# Interface mutations in a nanobody designed against a TonB-dependent receptor

The nanobody covered an exposed β-strand edge, an adjoining hydrophobic patch and nearby loops on a TonB-dependent receptor from an Acidobacteriota bacterium. All structures and binding effects described here were computed and would need confirmation by experiment.

Target sequence, possibly a single domain: MMEAQTASITGTLTDAIGAVVQAAKVTARNTQTNTSRSTQTGDTGVYRVTNLLPGVYEVLFEKQSFQTLRFSNVNVRRVNRIRIEVSYEHGRSNQL

Starting nanobody: EVQLVESGGGLVQAGGSLRLSCVASGITIRNNQMAWYRQPPGNERDWVATIVNDGTRYADSVKGRFTVSRDNAKNTLYLQMNSLEPEDTATYYCWDFRNKIWGQGTLVTVSS

Folding the sequences together gives this model.
């Protein structure tokens, strides 16, 4: 198995008032190789993108009726477990 | 004691630049998710920018003008603010997601 050589990005997606955002698509794209891995946030707003090779990543959070959130230049090292807590601070639906 | 201390605020003319610093003590900010927020006079605190593992995200109102960065050797978070506008007038705060602490704030005033 390749588990000892891969990394993951995990966290929780919430809205501006702290409520979890379910079923949001989370994509980690290696900007050096242009390969991607995707997942969705679960019932508790938790996401986990696994089996990431080392590299520099863009991480995208997409949900219907919400702004797309993008983290650029996320440095992923071998066997990193990176936690990114994401909130739609001021990303209220009124900016659809 | 765990502390975040912001500095670098001041009065600047529109179009100008400032660099804010947030010095952490009692904790190490290496690899912590950190953010800048700002509170305009008479308004609520707004998110400005976040950094985690060198990855960054910016509020739409500041994209292309502001840059968040971190110097791990100095245990310091920075906010480089360029092309400042009067709407950027606010008290700026840093936030550490891991320890859930705020700094005291540093005031930025942008005049026309």
């Amino acid at each position: 198995m390749m588990e000892a050589q891969t990394a993951s990005i995990t966290g929780t997606l919430t809205d501006a008032i702290g409520a979890v955002v379910q079923a949001a698509k989370v994509t980690a794209r290696n900007t050096q190789t242009n390969t991607s891995r995707s997942t969705q946030t679960g019932d508790t707003g938790v996401y986990r993108v696994t089996n990431l090779l080392p590299g520099v990543y863009e991480v995208l959070f997409e949900k219907q009726s919400f702004q797309t959130l993008r983290f650029s230049n996320v440095n992923v090292r071998r066997v990193n477990r990176i936690r990114i807590e994401v909130s739609y601070e001021h990303g209220r639906s009124n900016q659809l | 004691e765990v502390q975040l201390v912001e500095s670098g605020g001041g009065l600047v003319q529109a179009g100008g630049s400032l660099r804010l610093s947030c010095v952490a003590s009692g904790i190490t900010i290496r690899n912590n998710q950190m953010a800048w927020y700002r509170q305009p006079p008479g308004n609520e605190r707004d998110w400005v920018a976040t950094i985690v593992n060198d990855g960054t995200r910016y509020a739409d109102s500041v994209k292309g003008r502001f840059t968040v960065s971190r110097d791990n050797a100095k245990n310091t978070l920075y906010l480089q603010m360029n092309s400042l506008e009067p709407e950027d007038t606010a008290t700026y705060y840093c936030w550490d997601f891991r320890n859930k602490i705020w700094g005291q704030g540093t005031l930025v005033t942008v005049s026309s």

Numbering is sequential along each chain and follows no antibody scheme. Initially, the backbone of binder CDR2 residues N53, G55 and T56 hydrogen-bonded to that of target N75, N73 and S72, respectively. Binder T50, V52 and R57 gathered around target F71, while binder Q33 met target I84 and E85. The framework's Y37 and W47 reached target E89.

## 1. N53Q, T56K and R57Q

Checked in silico, N53Q with T56K and R57Q looked like a large step down from the starting design. Binder N53 and T56 had paired with the target strand, and R57 had lain across target L69, R70 and F71. The candidate could not be placed reliably, and no single mutation could be blamed.

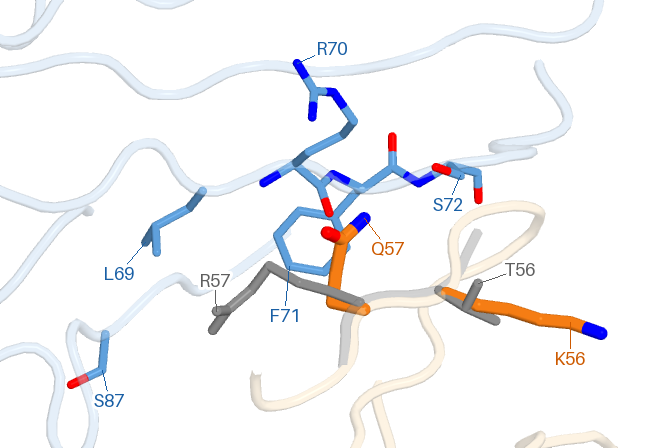
R57Q and T56K overlaid on the earlier pose near target L69, R70, F71 and S72, with old side chains gray, new ones orange and target residues blue. Here and below, any dashes link polar atoms that lie close in one sampled model; only those that persist from model to model count as bonds in the text.

## 2. T50I

T50I appeared to impair predicted binding severely. Threonine had rested against target F71, whereas isoleucine gave no dependable binding mode. Although a hydrophobic side chain often suits an aromatic neighbor, the added bulk or lost hydroxyl may have outweighed that advantage.

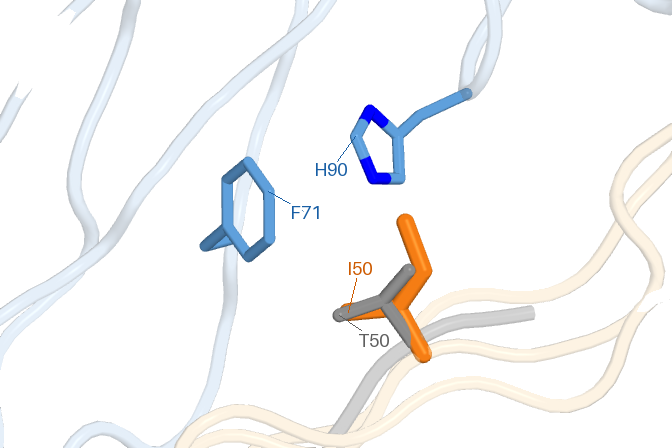
T50I beside target F71 and H90.

## 3. T56I

The T56I candidate was expected to bind far more weakly than the best design so far. Binder T56 had bonded to target S72 through its backbone, which isoleucine could in principle also do, yet no convincing complex emerged. The contacts did not explain the loss.

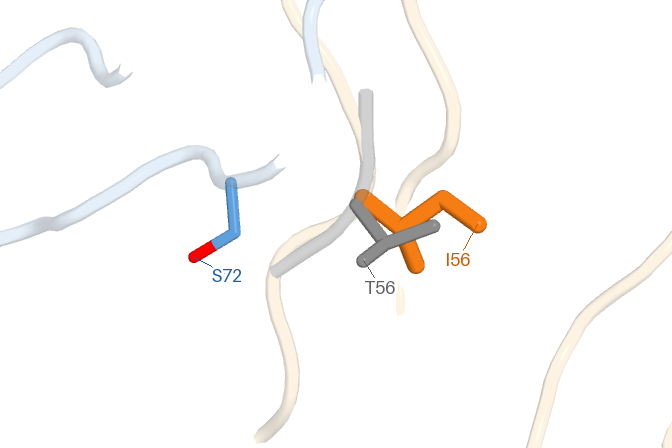
T56I overlaid on the earlier pose beside target S72.

## 4. T50F, V52W and R57L

In the calculations, T50F with V52W and R57L was a major setback. All the original residues had touched target F71, and V52 also met target I84. The candidate's placement was uncertain, perhaps because the new rings crowded an already covered patch.

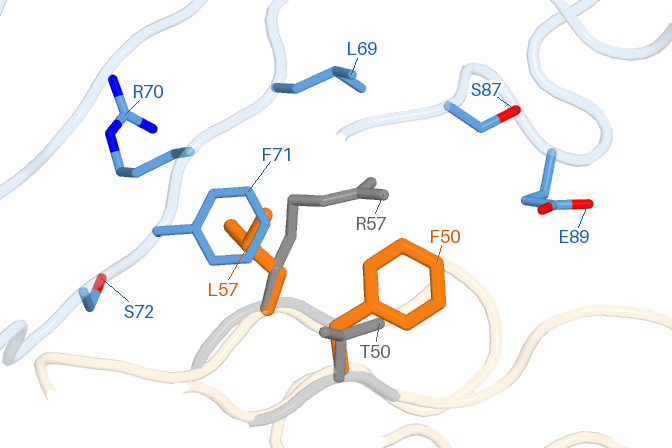
R57L and T50F overlaid on the earlier pose near target L69, R70, F71 and E89.

## 5. V52L, D54E and T56N

Together, V52L, D54E and T56N appeared to weaken modelled binding greatly. Binder V52 had sat against target F71 and I84, D54 had grazed the strand, and T56 had paired with target S72. Each mutation was chemically conservative, but the combination left no credible pose from which to separate their effects.

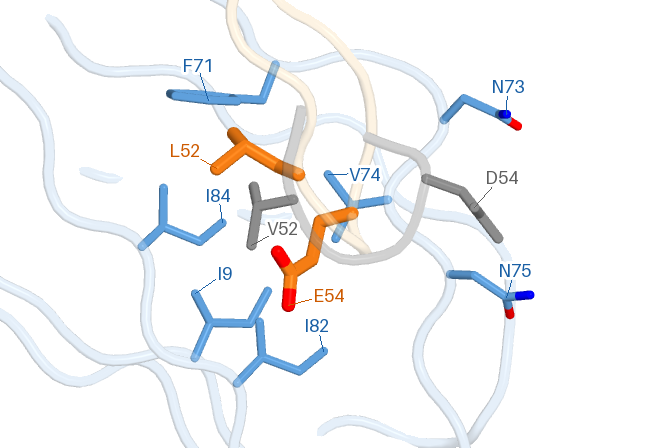
V52L and D54E overlaid on the earlier pose near target F71, N73, N75 and I84.

## 6. D54F, G55Y and R57Y

The candidate carrying D54F, G55Y and R57Y was predicted to bind much less well than the best design so far. It put aromatic rings along the strand edge, including where binder G55 had bonded to the backbone of target N73, and its position became unclear. Glycine permits close approach and unusual backbone angles, so its loss was one plausible cause.

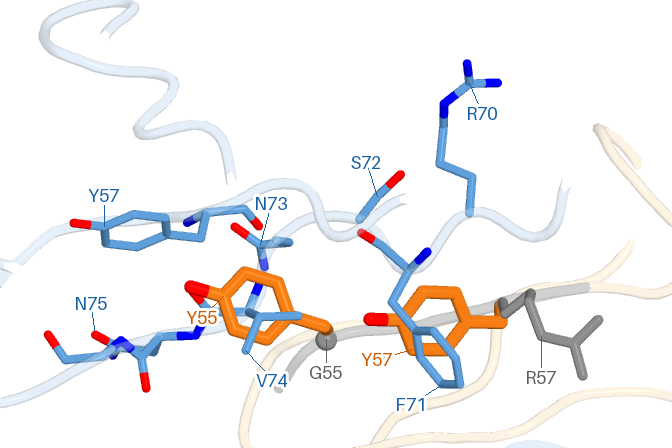
R57Y and G55Y overlaid on the earlier pose along target R70 to V76.

## 7. R57N

Evaluated computationally, R57N looked like a substantial downgrade. Arginine had stretched over target L69, R70 and F71, and asparagine yielded no trustworthy arrangement. The shorter, neutral side chain probably could not cover the same surface.

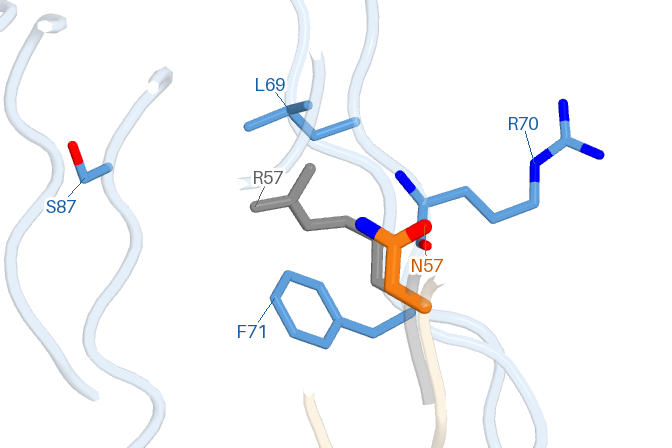
R57N beside target L69, R70, F71 and S87.

## 8. V52F

V52F appeared to reduce computed affinity sharply. Valine had fitted against target F71 and I84, but with phenylalanine the complex was poorly defined. Since both are hydrophobic, size or shape was the likelier problem.

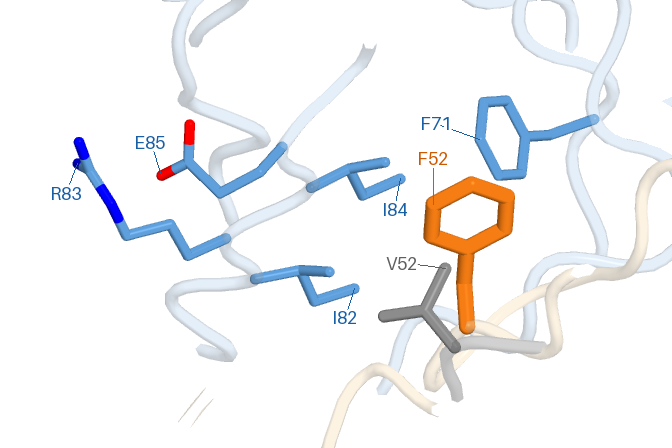
V52F overlaid on the earlier pose near target F71, I82 and I84.

## 9. T28I, F97Y and R98D

The candidate combining T28I, F97Y and R98D was expected to bind far more strongly than the starting design and became the best design so far. In CDR3, F97 had only brushed target E85, whereas Y97 settled against it. Binder positions 28 and 98 made no persistent target contact before or after. Tyrosine's more polar ring may have suited the acidic neighbor, but no mutation was tested alone, and all three were carried forward.

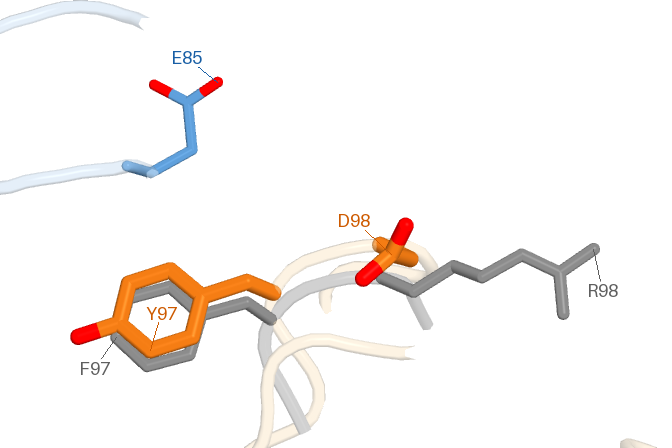
F97Y and R98D with target E85.

## 10. N31D

In silico, N31D looked like an upgrade on candidate 9 and was retained in the best design so far. Binder N31, in CDR1, had lacked a stable partner, while D31 formed a salt bridge with target R77. Aspartate adds negative charge with little change in size, and this pairing apparently outweighed a lost hydrogen bond between binder D54 and target N75.

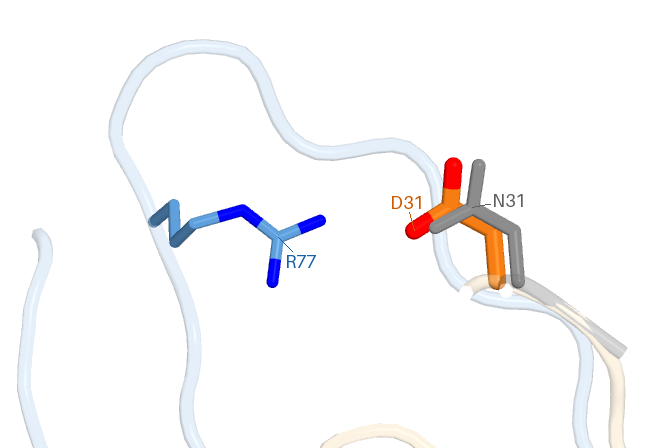
N31D beside target R77.

## 11. T50V

T50V appeared to lower predicted affinity greatly relative to candidate 10. Valine still touched target F71, but the pose shifted, and binder Y37 regained packing and a hydrogen bond with target E89. Because valine closely matches threonine in shape, the result suggested that the hydroxyl mattered.

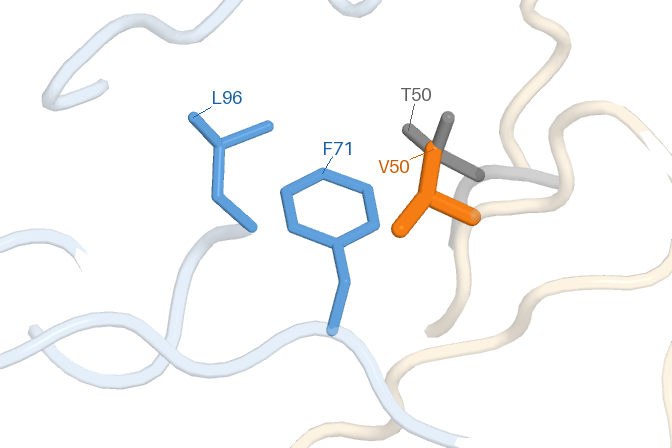
T50V with target F71 and L96.

## 12. V52I, D54N and R57M

With V52I, D54N and R57M, modelled binding was far weaker than for the best design so far. Binder I52 kept target I84 but lost F71, and N54 only skimmed target N75, against which D54 had rested. Binder M57 still covered target L69 to F71 and added H90, but lacked arginine's hydrogen bond to the target S87 backbone.

The nanobody also shifted. Its W47 moved from target E89 to H90, and its Y37 and Y97 gained hydrogen bonds to those residues, respectively. These gains apparently failed to offset the losses, which included the binder D31 salt bridge to target R77 and the binder N53 bond to target N80.

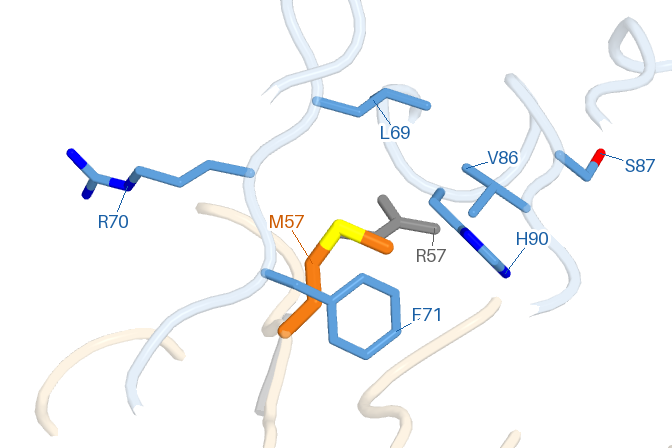
R57M among target L69, R70, F71, S87 and H90.

## 13. N53L

On computational assessment, N53L was much worse than the best design so far. Asparagine had hydrogen-bonded to target N80 and the N75 backbone while touching I82. Leucine lay against target N75 and I82 without those bonds, suggesting that nonpolar contact could not replace the polar network.

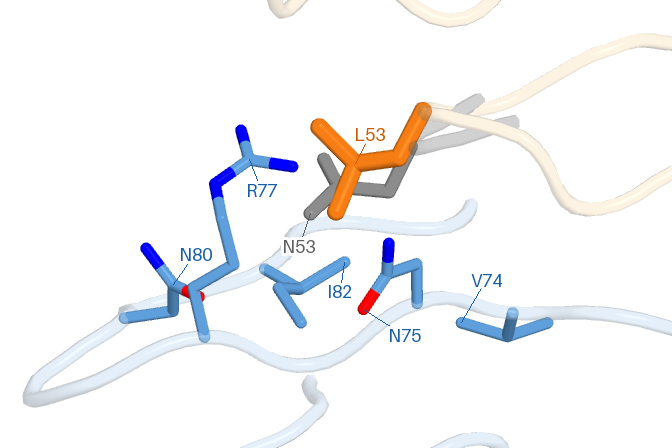
N53L near target N75, N80 and I82.

## 14. G55N

G55N appeared to damage predicted binding badly. Glycine had paired with the backbone of target N73, and the candidate had no well-supported orientation. This single mutation strengthened the inference that a side chain here disturbed strand pairing.

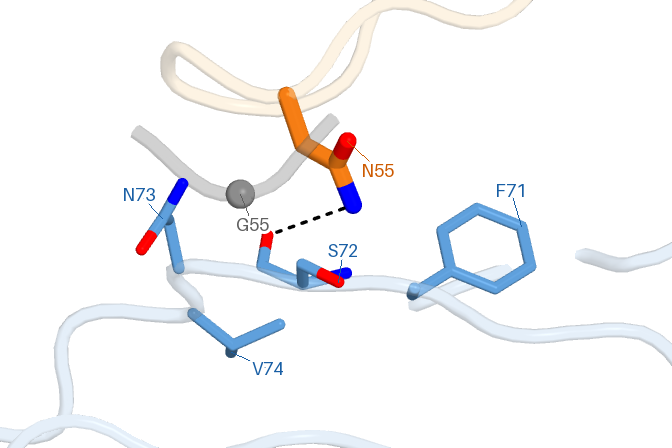
G55N beside target F71, S72, N73 and V74.

## 15. T56M

The T56M candidate was expected to fall far below the best design so far in affinity. The backbone bond to target S72 gave way to an unresolved binding mode. As with isoleucine, a larger nonpolar residue may have failed to support the local CDR2 conformation.

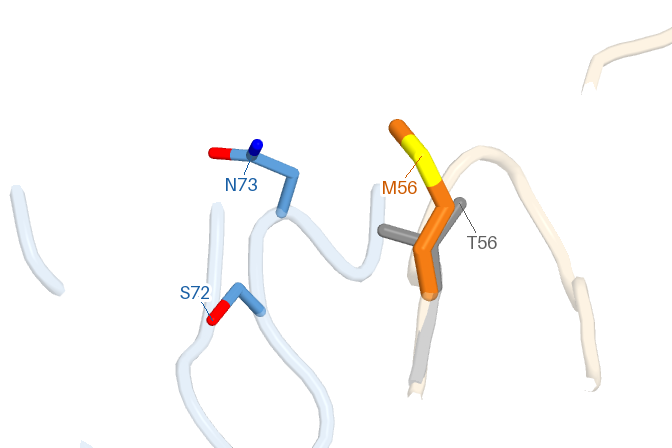
T56M beside target S72 and N73.

## 16. Q33M

When modelled, Q33M looked like a large downgrade. Methionine kept glutamine's contacts with target I84 and E85 and added F71, but lost the hydrogen bond to the E85 backbone. Binder R57 also lost its bond to target S87, and binder Y97 its packing against target E85. The amide may therefore have helped position the surrounding interface.

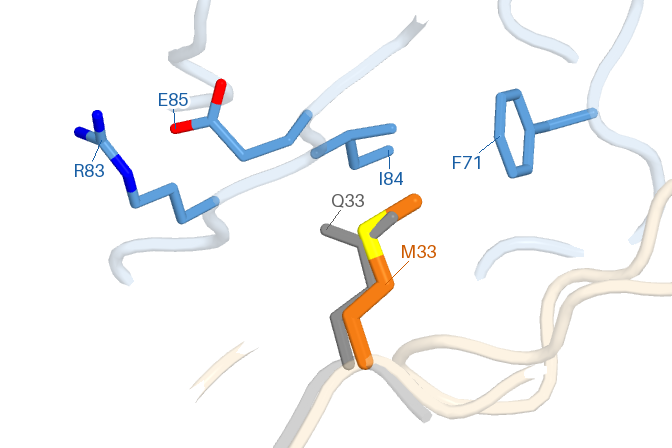
Q33M near target F71, R83, I84 and E85.

## 17. T50S

T50S appeared to leave predicted binding about unchanged and was not adopted. Serine touched target F71 as threonine had. Alongside the valine and isoleucine results, this implied that a small hydroxyl-bearing residue suited the site, although the target contacts did not reveal why.

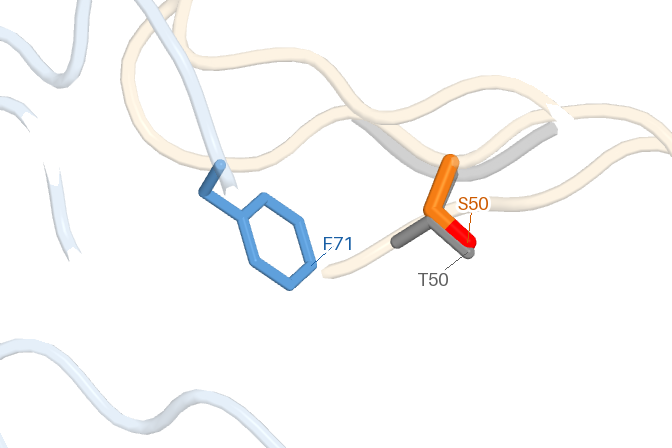
T50S beside target F71.

## 18. N53S, D54Y and G55L

The candidate with N53S, D54Y and G55L was predicted to bind far more weakly than the best design so far. The original residues had together engaged target N73, N75, N80 and I82, and their replacements gave no reliable complex. Losing the amide or the glycine could have contributed, in line with candidates 13 and 14.

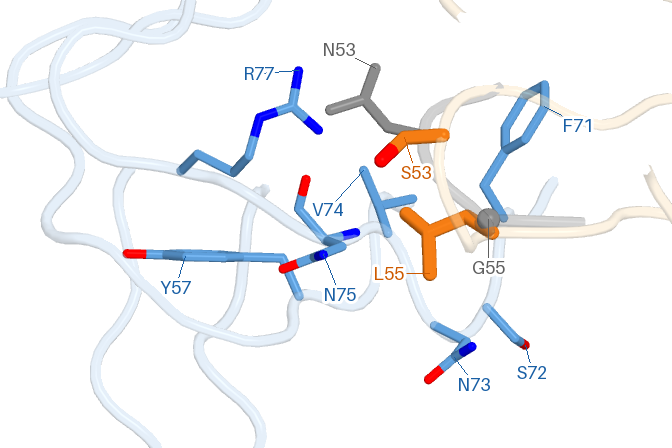
N53S and G55L overlaid on the earlier pose near target F71 to N75 and R77.

## Final design

Candidate 10 was the best overall, carrying T28I, N31D, F97Y and R98D. Its predicted binding was far better than that of the starting design, with moderate confidence in the modelled interface.

Final sequence: EVQLVESGGGLVQAGGSLRLSCVASGIIIRDNQMAWYRQPPGNERDWVATIVNDGTRYADSVKGRFTVSRDNAKNTLYLQMNSLEPEDTATYYCWDYDNKIWGQGTLVTVSS

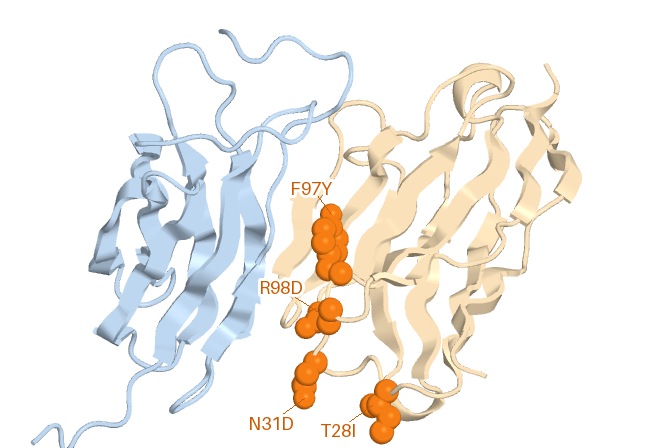
The final complex, with the target pale blue, the binder pale orange and side chains that differ from the start as orange spheres.

## What the target favored in a binder

The predictions favored a CDR2 that paired with the target strand from S72 to N75, using an asparagine at binder position 53, glycine at 55 and threonine at 56. Around target F71, they preferred threonine or serine at binder position 50, a compact valine at 52 and a long, hydrogen-bonding arginine at 57. Binder Q33 supplied an amide for the target E85 backbone.

Predicted gains came outside CDR2, from an acidic binder residue at 31 facing target R77 and from the combination of I28, Y97 and D98, in which only the tyrosine steadily touched the target. The predictions disfavored enlarging CDR2 side chains, replacing its glycine, shortening its arginine, or exchanging polar interface groups for hydrophobic ones, even where the exchange added contact.